# Side chains at the interface of a minibinder and ribonuclease VapC

A loop proline, flanked by an aspartate and an isoleucine, marked this site on ribonuclease VapC from Hyphomicrobiales. An 88-residue helical minibinder lay across it. All structures and changes in binding described here were computed, and none was measured.

Target: MVIDTSAVVAILRSEPEAPRLERALVSDPIRLIPATCVLEARMVLVSRRGEHALAEIDLWLRKIEADIIPVDSELVDLATQGWLTYGKGHHPAPMNFADCLSYALAKRADEPLLFVGKDFSQTDIEAA

Starting binder: MIEAQRRIFRRLKEAAREDPEFRRHFERVVRLAVGEEAAEAFRRKVESDDESFFAFARAAYREIKKKARKDEAFADFFAEKVLKPLLQ

The predicted pose of the binder on its target:
């Protein structure tokens, strides 16, 4: 699966969806996260709970053995295609900047996406 | 297929070749999630070249994940008998 920022935040904040998201993670040996989603999750959690959240995120990523995937030109091309189809001005439920990279990695890897909310619900990506 | 995925499917092939108990558990997982023909194909593909096995494993893995989302008893068996040994 590919892990979106929304899933990381939901798990680490113990949101109501956290048990479902954790159950999906333990059922999948392939756990990919875009490097941009790691940065976005850090920014969200530090803003809410201070710099102590950095260690919690890093420990959690190690615990689940996540593979942090760098942004390269191929991923950017796929993210651009996703934005042209589902981005702001192109779709009723538009993907933002980080969503386009989560989408792109899921398309590139041919993996379902783990997320919370509606940002991907009307895309062609399979939900994890 | 990205290298992170290849790494997992390579570990799966190696475990299935080296550990008869692990092979038996994964074959059962394939049978339950995909069907008998896929379980038979697994027995052949585990002895084939890496790229042929990776293509098979990728297709089987999609069906395994779909079943695990809908069947808690299957998900628990897969996690305990396949995932835990594979990821240690």
């Amino acid at each position: 699966m590919v892990i979106d920022t929304s899933a990381v935040v939901a798990i680490l904040r113990s949101e109501p969806e956290a048990p479902r998201l954790e159950r999906a993670l333990v059922s999948d040996p392939i756990r990919l996260i875009p490097a941009t989603c790691v940065l976005e999750a850090r920014m969200v959690l530090v803003s809410r709970r201070g710099e102590h959240a950095l260690a919690e995120i890093d420990l959690w990523l190690r615990k689940i053995e996540a593979d942090i995937i760098p942004v390269d030109s191929e991923l950017v091309d796929l993210a651009t295609q996703g934005w042209l189809t589902y981005g702001k001005g192109h779709h009723p439920a538009p993907m933002n900047f980080a969503d386009c990279l989560s989408y792109a990695l899921a398309k590139r890897a041919d993996e379902p996406l783990l997320f919370v909310g509606k940002d991907f619900s009307q895309t062609d990506i399979e939900a994890a | 297929m990205i290298e992170a995925q290849r790494r997992i499917f390579r570990r799966l092939k190696e475990a299935a070749r080296e550990d008869p108990e692990f092979r038996r558990h994964f074959e059962r997982v394939v049978r339950l999630a995909v069907g008998e023909e896929a379980a038979e194909a697994f027995r052949r593909k585990v002895e084939s070249d890496d790229e042929s096995f990776f293509a098979f494993a990728r297709a089987a893995y999609r069906e395994i994940k779909k079943k695990a989302r809908k069947d808690e008893a299957f998900a628990d068996f897969f996690a305990e008998k396949v995932l835990k040994p594979l990821l240690q």

Binder helices 1, 4 and 5 converged on the target's Pro29. Each mutant was made from the baseline, the best design so far, and its mutation was carried forward only if predicted binding improved.

## Helices 1 and 4 around the proline and its acidic neighbours

R58F replaced a helix 4 arginine that hydrogen-bonded to the backbone of target Ala109. Relative to the start, it was predicted to bind better, and it became the baseline. Phe58 rested against target Asp110, while binder Tyr61 gained packing and a hydrogen bond with target Glu111. The ring may have seated the helix more snugly.

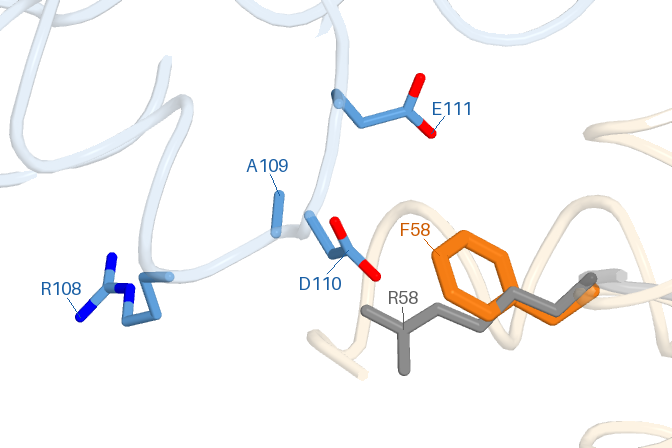
R58F, with the old side chain gray, the new one orange and target Arg108 through Glu111 blue. Only one of the repeated predictions is pictured each time, with dashes for its possible hydrogen bonds; a bond that most other predictions lack is treated as absent in the text.

I8L altered a helix 1 isoleucine lying against target Pro29 and Ile30. It was predicted to underperform the baseline. Leu8 touched both residues, but binder Ile2, Ala4 and Phe9 each lost a contact, suggesting that moving the side chain's branch point unsettled the helix.

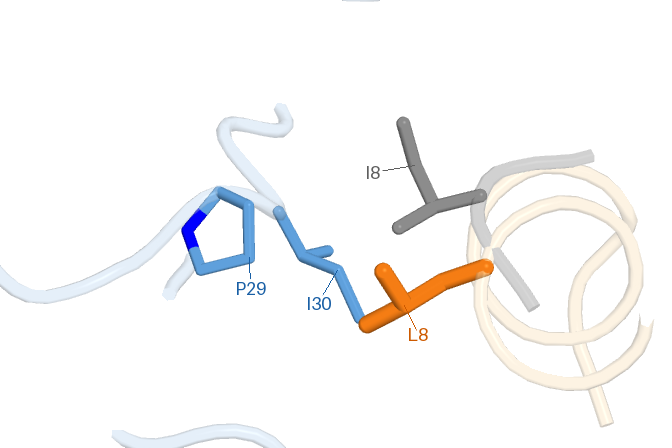
I8L beside target Pro29 and Ile30.

Y61R removed a helix 4 tyrosine that touched target Pro29 and Ile30 and hydrogen-bonded to Asp28 and Glu111. With it applied, predicted binding was greatly reduced. The mutant could not be placed reliably, so its contacts offered no explanation, though a charge might have suited the nonpolar pair poorly.

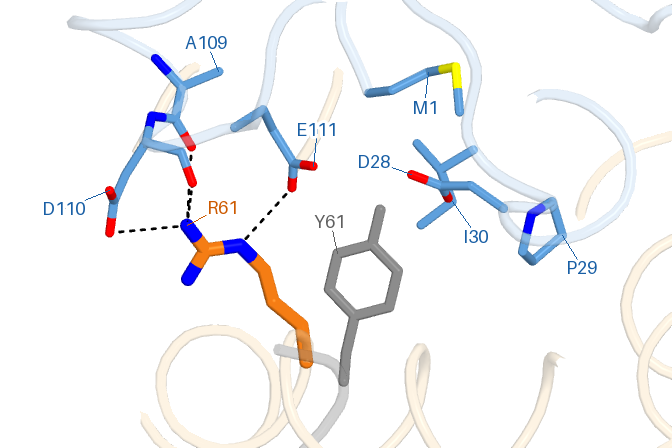
Y61R with target Asp28, Pro29, Ile30 and Glu111.

Y61M exchanged the same tyrosine, with its packing and hydrogen bonds, for methionine. This binder was expected to bind better and became the baseline. Met61 touched only target Pro29, while binder Leu83 gained contact with target Asp28. A flexible nonpolar chain apparently served better here than a hydrogen-bonding ring.

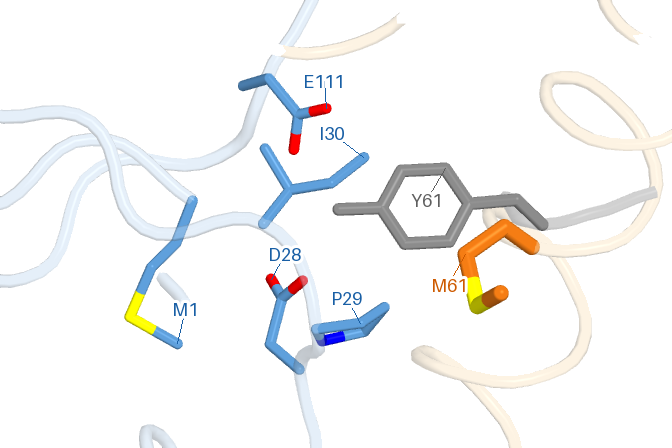
Y61M among target Asp28, Pro29, Ile30 and Glu111.

## Helix 5 and the polar contacts of helices 1 and 4

L83Y changed a helix 5 leucine that lay along target Ser27, Asp28 and Pro29. Its computed effect was strongly unfavorable. Tyr83 hydrogen-bonded to target Arg31 and the Val26 backbone and touched Val26, Ser27 and Pro29, but left Asp28. Accommodating the ring may have cost more than those bonds returned.

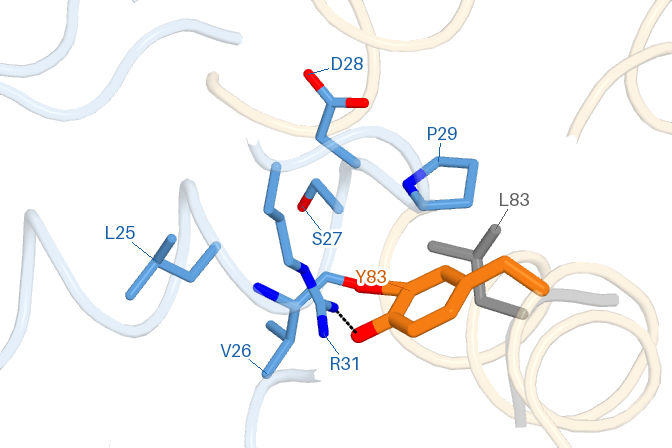
L83Y with target Val26 through Pro29 and Arg31.

Q5S shortened a helix 1 glutamine that packed against target Ile30 and Ala109 and hydrogen-bonded to Glu111 and the Ala109 backbone. Relative to the baseline, it was predicted to bind far worse. Ser5 merely grazed Ile30 and Glu111. Although polar, serine was probably too short to bridge the same partners.

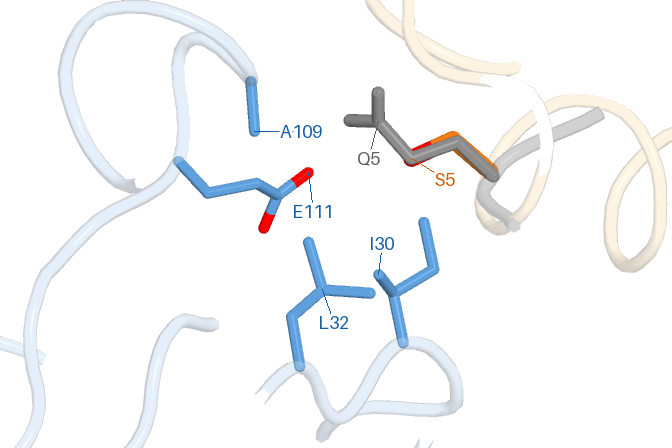
Q5S near target Ile30, Ala109 and Glu111.

R7N replaced the helix 1 arginine that formed a salt bridge with target Asp67. In the predictions it roughly matched the baseline, so Arg7 stayed. Asn7 made no lasting target contact, which suggested that the bridge contributed little.

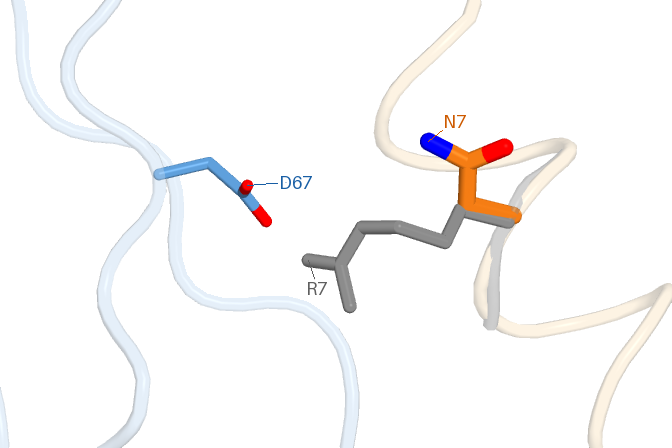
R7N and target Asp67.

K65M changed a helix 4 lysine that lay against target Asp28 and formed salt bridges with it and Glu111. With methionine there, modelled binding fell sharply. Met65 touched target Ser27 and Asp28 without either bridge, and binder Arg11 lost its pairing with target Glu65. Since methionine is about as long as lysine, the missing charge was the likely cause.

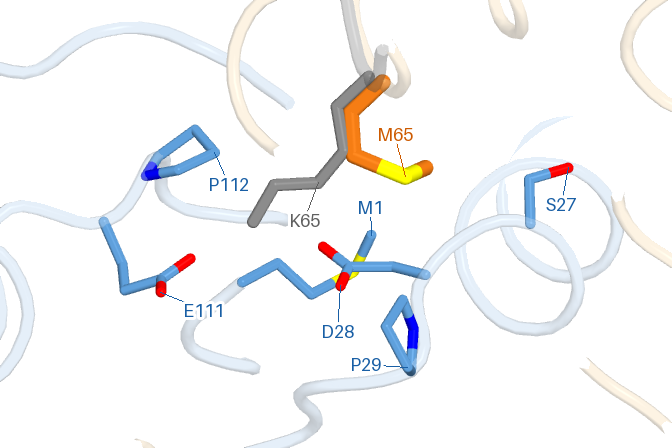
K65M with target Ser27, Asp28 and Glu111.

## Helix 5 along the proline loop

L83V put valine in place of the leucine touching target Ser27, Asp28 and Pro29. The binder was expected to bind far better, and it became the baseline. Val83 kept those contacts, while binder Phe78 reached target Pro29 and binder Ala79 reached target Val26. The smaller side chain plausibly let helix 5 settle closer.

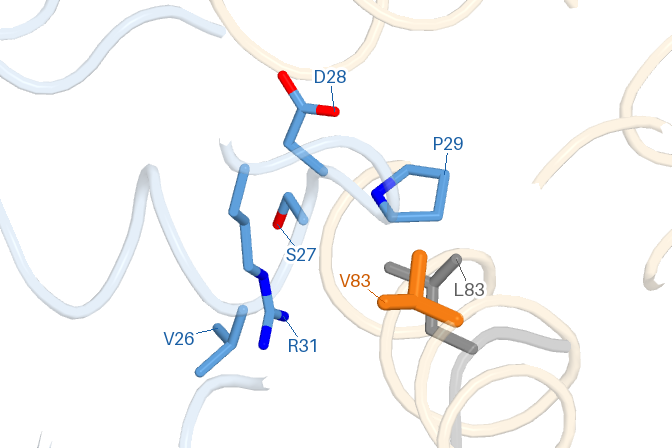
L83V beside target Val26 through Pro29.

V83W swapped that valine, lying on the same target stretch, for tryptophan. The predicted effect was strongly unfavorable. Trp83 added contacts with target Val26 and Arg31, including a hydrogen bond to the Val26 backbone. As with tyrosine, extra contacts seemed unable to offset the bulk.

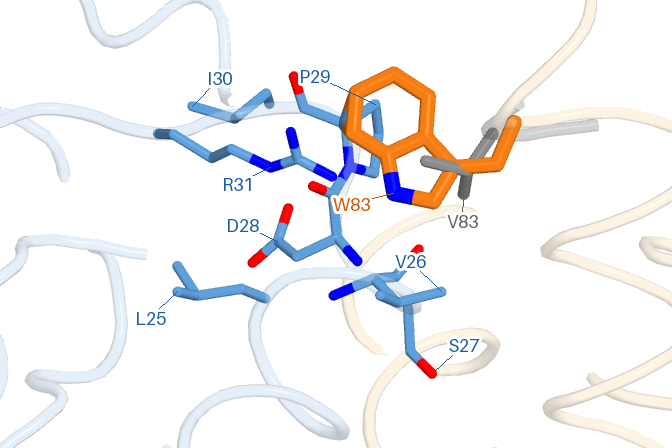
V83W with target Leu25 through Arg31.

## The rim and centre of the interface

K67R changed a helix 4 lysine with no persistent target contact. It was predicted to bind about as well as the baseline and was not kept. Arg67 likewise found no steady partner. A salt bridge appeared between binder Asp76 and target Arg23, without evident benefit.

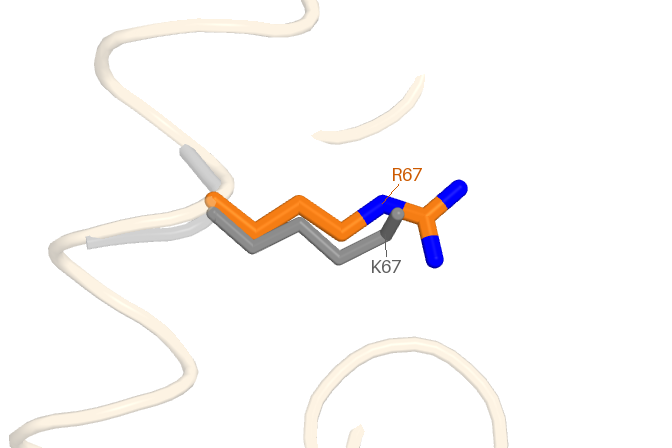
K67R, with no target residue near enough to draw.

R7N was made again, now alongside Val83, replacing the arginine paired with target Asp67. It roughly matched the baseline in computed binding and was set aside. Asn7 again held no stable contact. Salt bridges often gain little because both charges are already well solvated by water, which may have applied here.

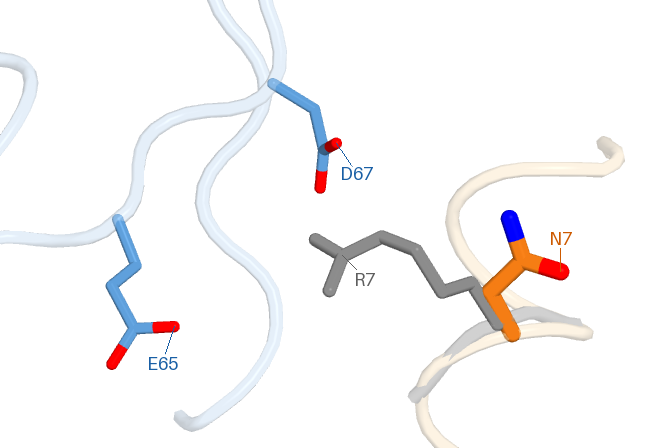
R7N near target Glu65 and Asp67.

L87R replaced a helix 5 leucine touching target Pro29 and Glu65. Predicted binding was roughly maintained, and Leu87 stayed. Arg87 paired with Glu65 and hydrogen-bonded to the backbone of target Lys63, but it approached the positive target Arg31, and binder Arg11 lost its own bridge to Glu65. Gains and losses may have cancelled.

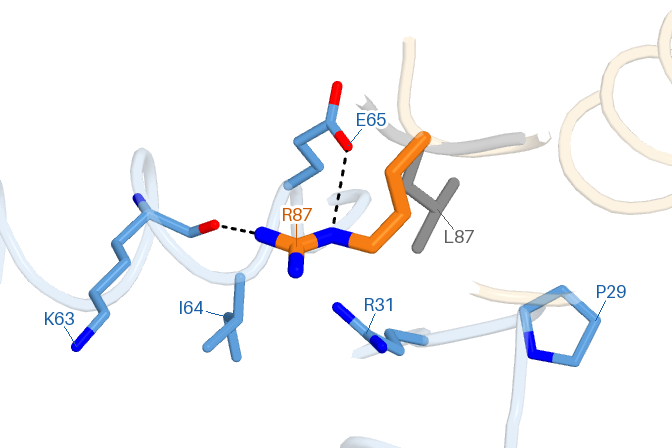
L87R with target Pro29, Arg31, Lys63 and Glu65.

Q5A trimmed the glutamine spanning target Ile30, Ala109 and Glu111. With alanine in place, the binder was expected to bind worse. Ala5 only brushed Ile30, and binder Ile2 and Leu87 lost contact with target Arg108 and Pro29, respectively. As with serine, the lost reach and hydrogen bonds probably mattered.

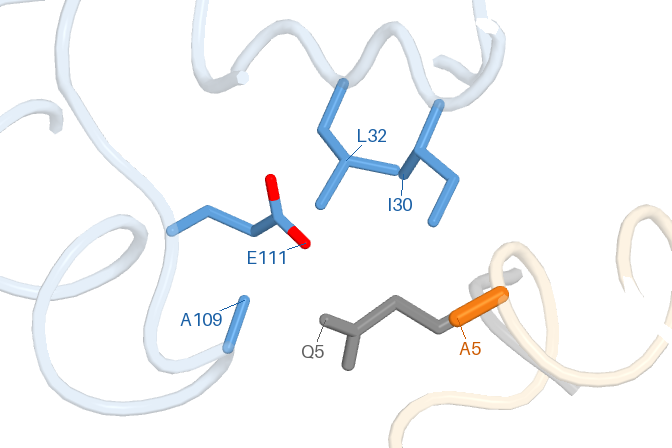
Q5A near target Ile30, Ala109 and Glu111.

R69F replaced a helix 4 arginine that paired with target Glu126 and touched Ala128. Its computed effect was about neutral, so it was not carried forward. Phe69 kept the Ala128 contact, and binder Lys66 took over the bridge to Glu126, perhaps compensating.

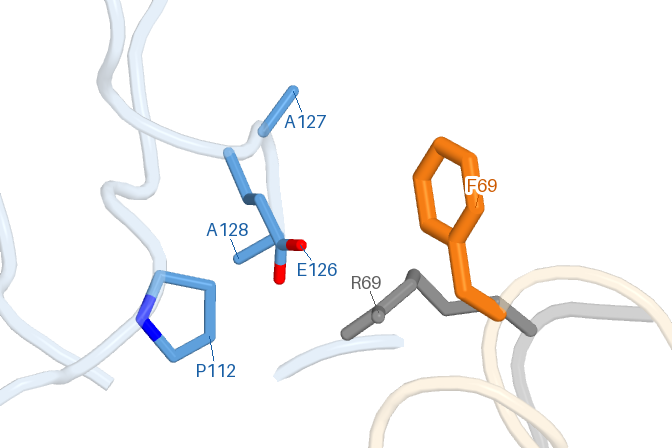
R69F with target Pro112 and Glu126 through Ala128.

I8F put a ring in place of the isoleucine resting on target Pro29 and Ile30. It was predicted to underperform the baseline. Phe8 touched both, but binder Gln5, Ala79 and Val83 lost contact with target Ile30, Val26 and Asp28, respectively. As with leucine, a different shape seemed to disturb packing elsewhere.

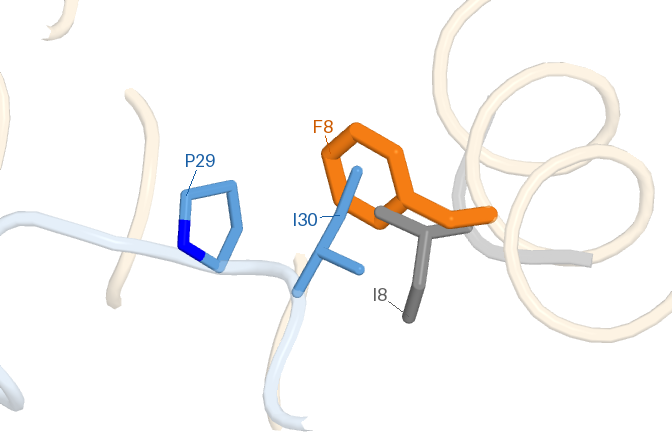
I8F beside target Pro29 and Ile30.

## The whole interface

The best design carried R58F/Y61M/L83V. Its interface was modelled with confidence, and it was predicted to bind far better than the start.

Final binder: MIEAQRRIFRRLKEAAREDPEFRRHFERVVRLAVGEEAAEAFRRKVESDDESFFAFAFAAMREIKKKARKDEAFADFFAEKVVKPLLQ

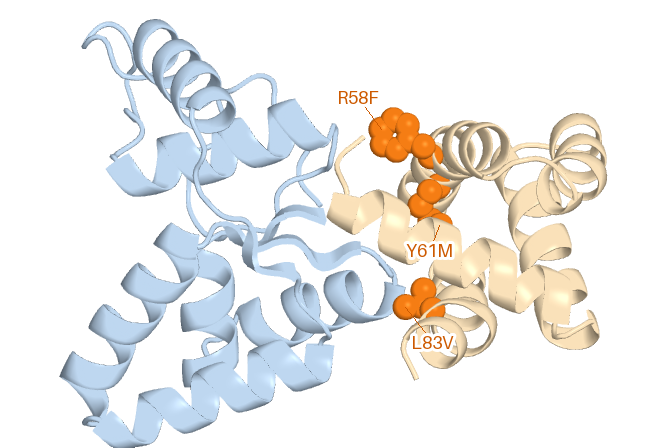
The final complex, with the target pale blue, the binder pale orange and side chains differing from the start as orange spheres.

The predictions favored closely fitted nonpolar side chains around target Pro29: isoleucine at binder position 8, methionine at 61 and a small valine at 83. Nearby, they favored binder Phe58 against target Asp110. The polar residues that appeared to carry the interface were binder Gln5, long enough to reach target Ala109 and Glu111, and binder Lys65, whose charge linked target Asp28 and Glu111.

Binder positions 7, 67, 69 and 87 tolerated the mutations tried. The predictions argued against large aromatics at 83, arginine at 61, leucine or phenylalanine at 8, short side chains at 5 and loss of the positive charge at 65.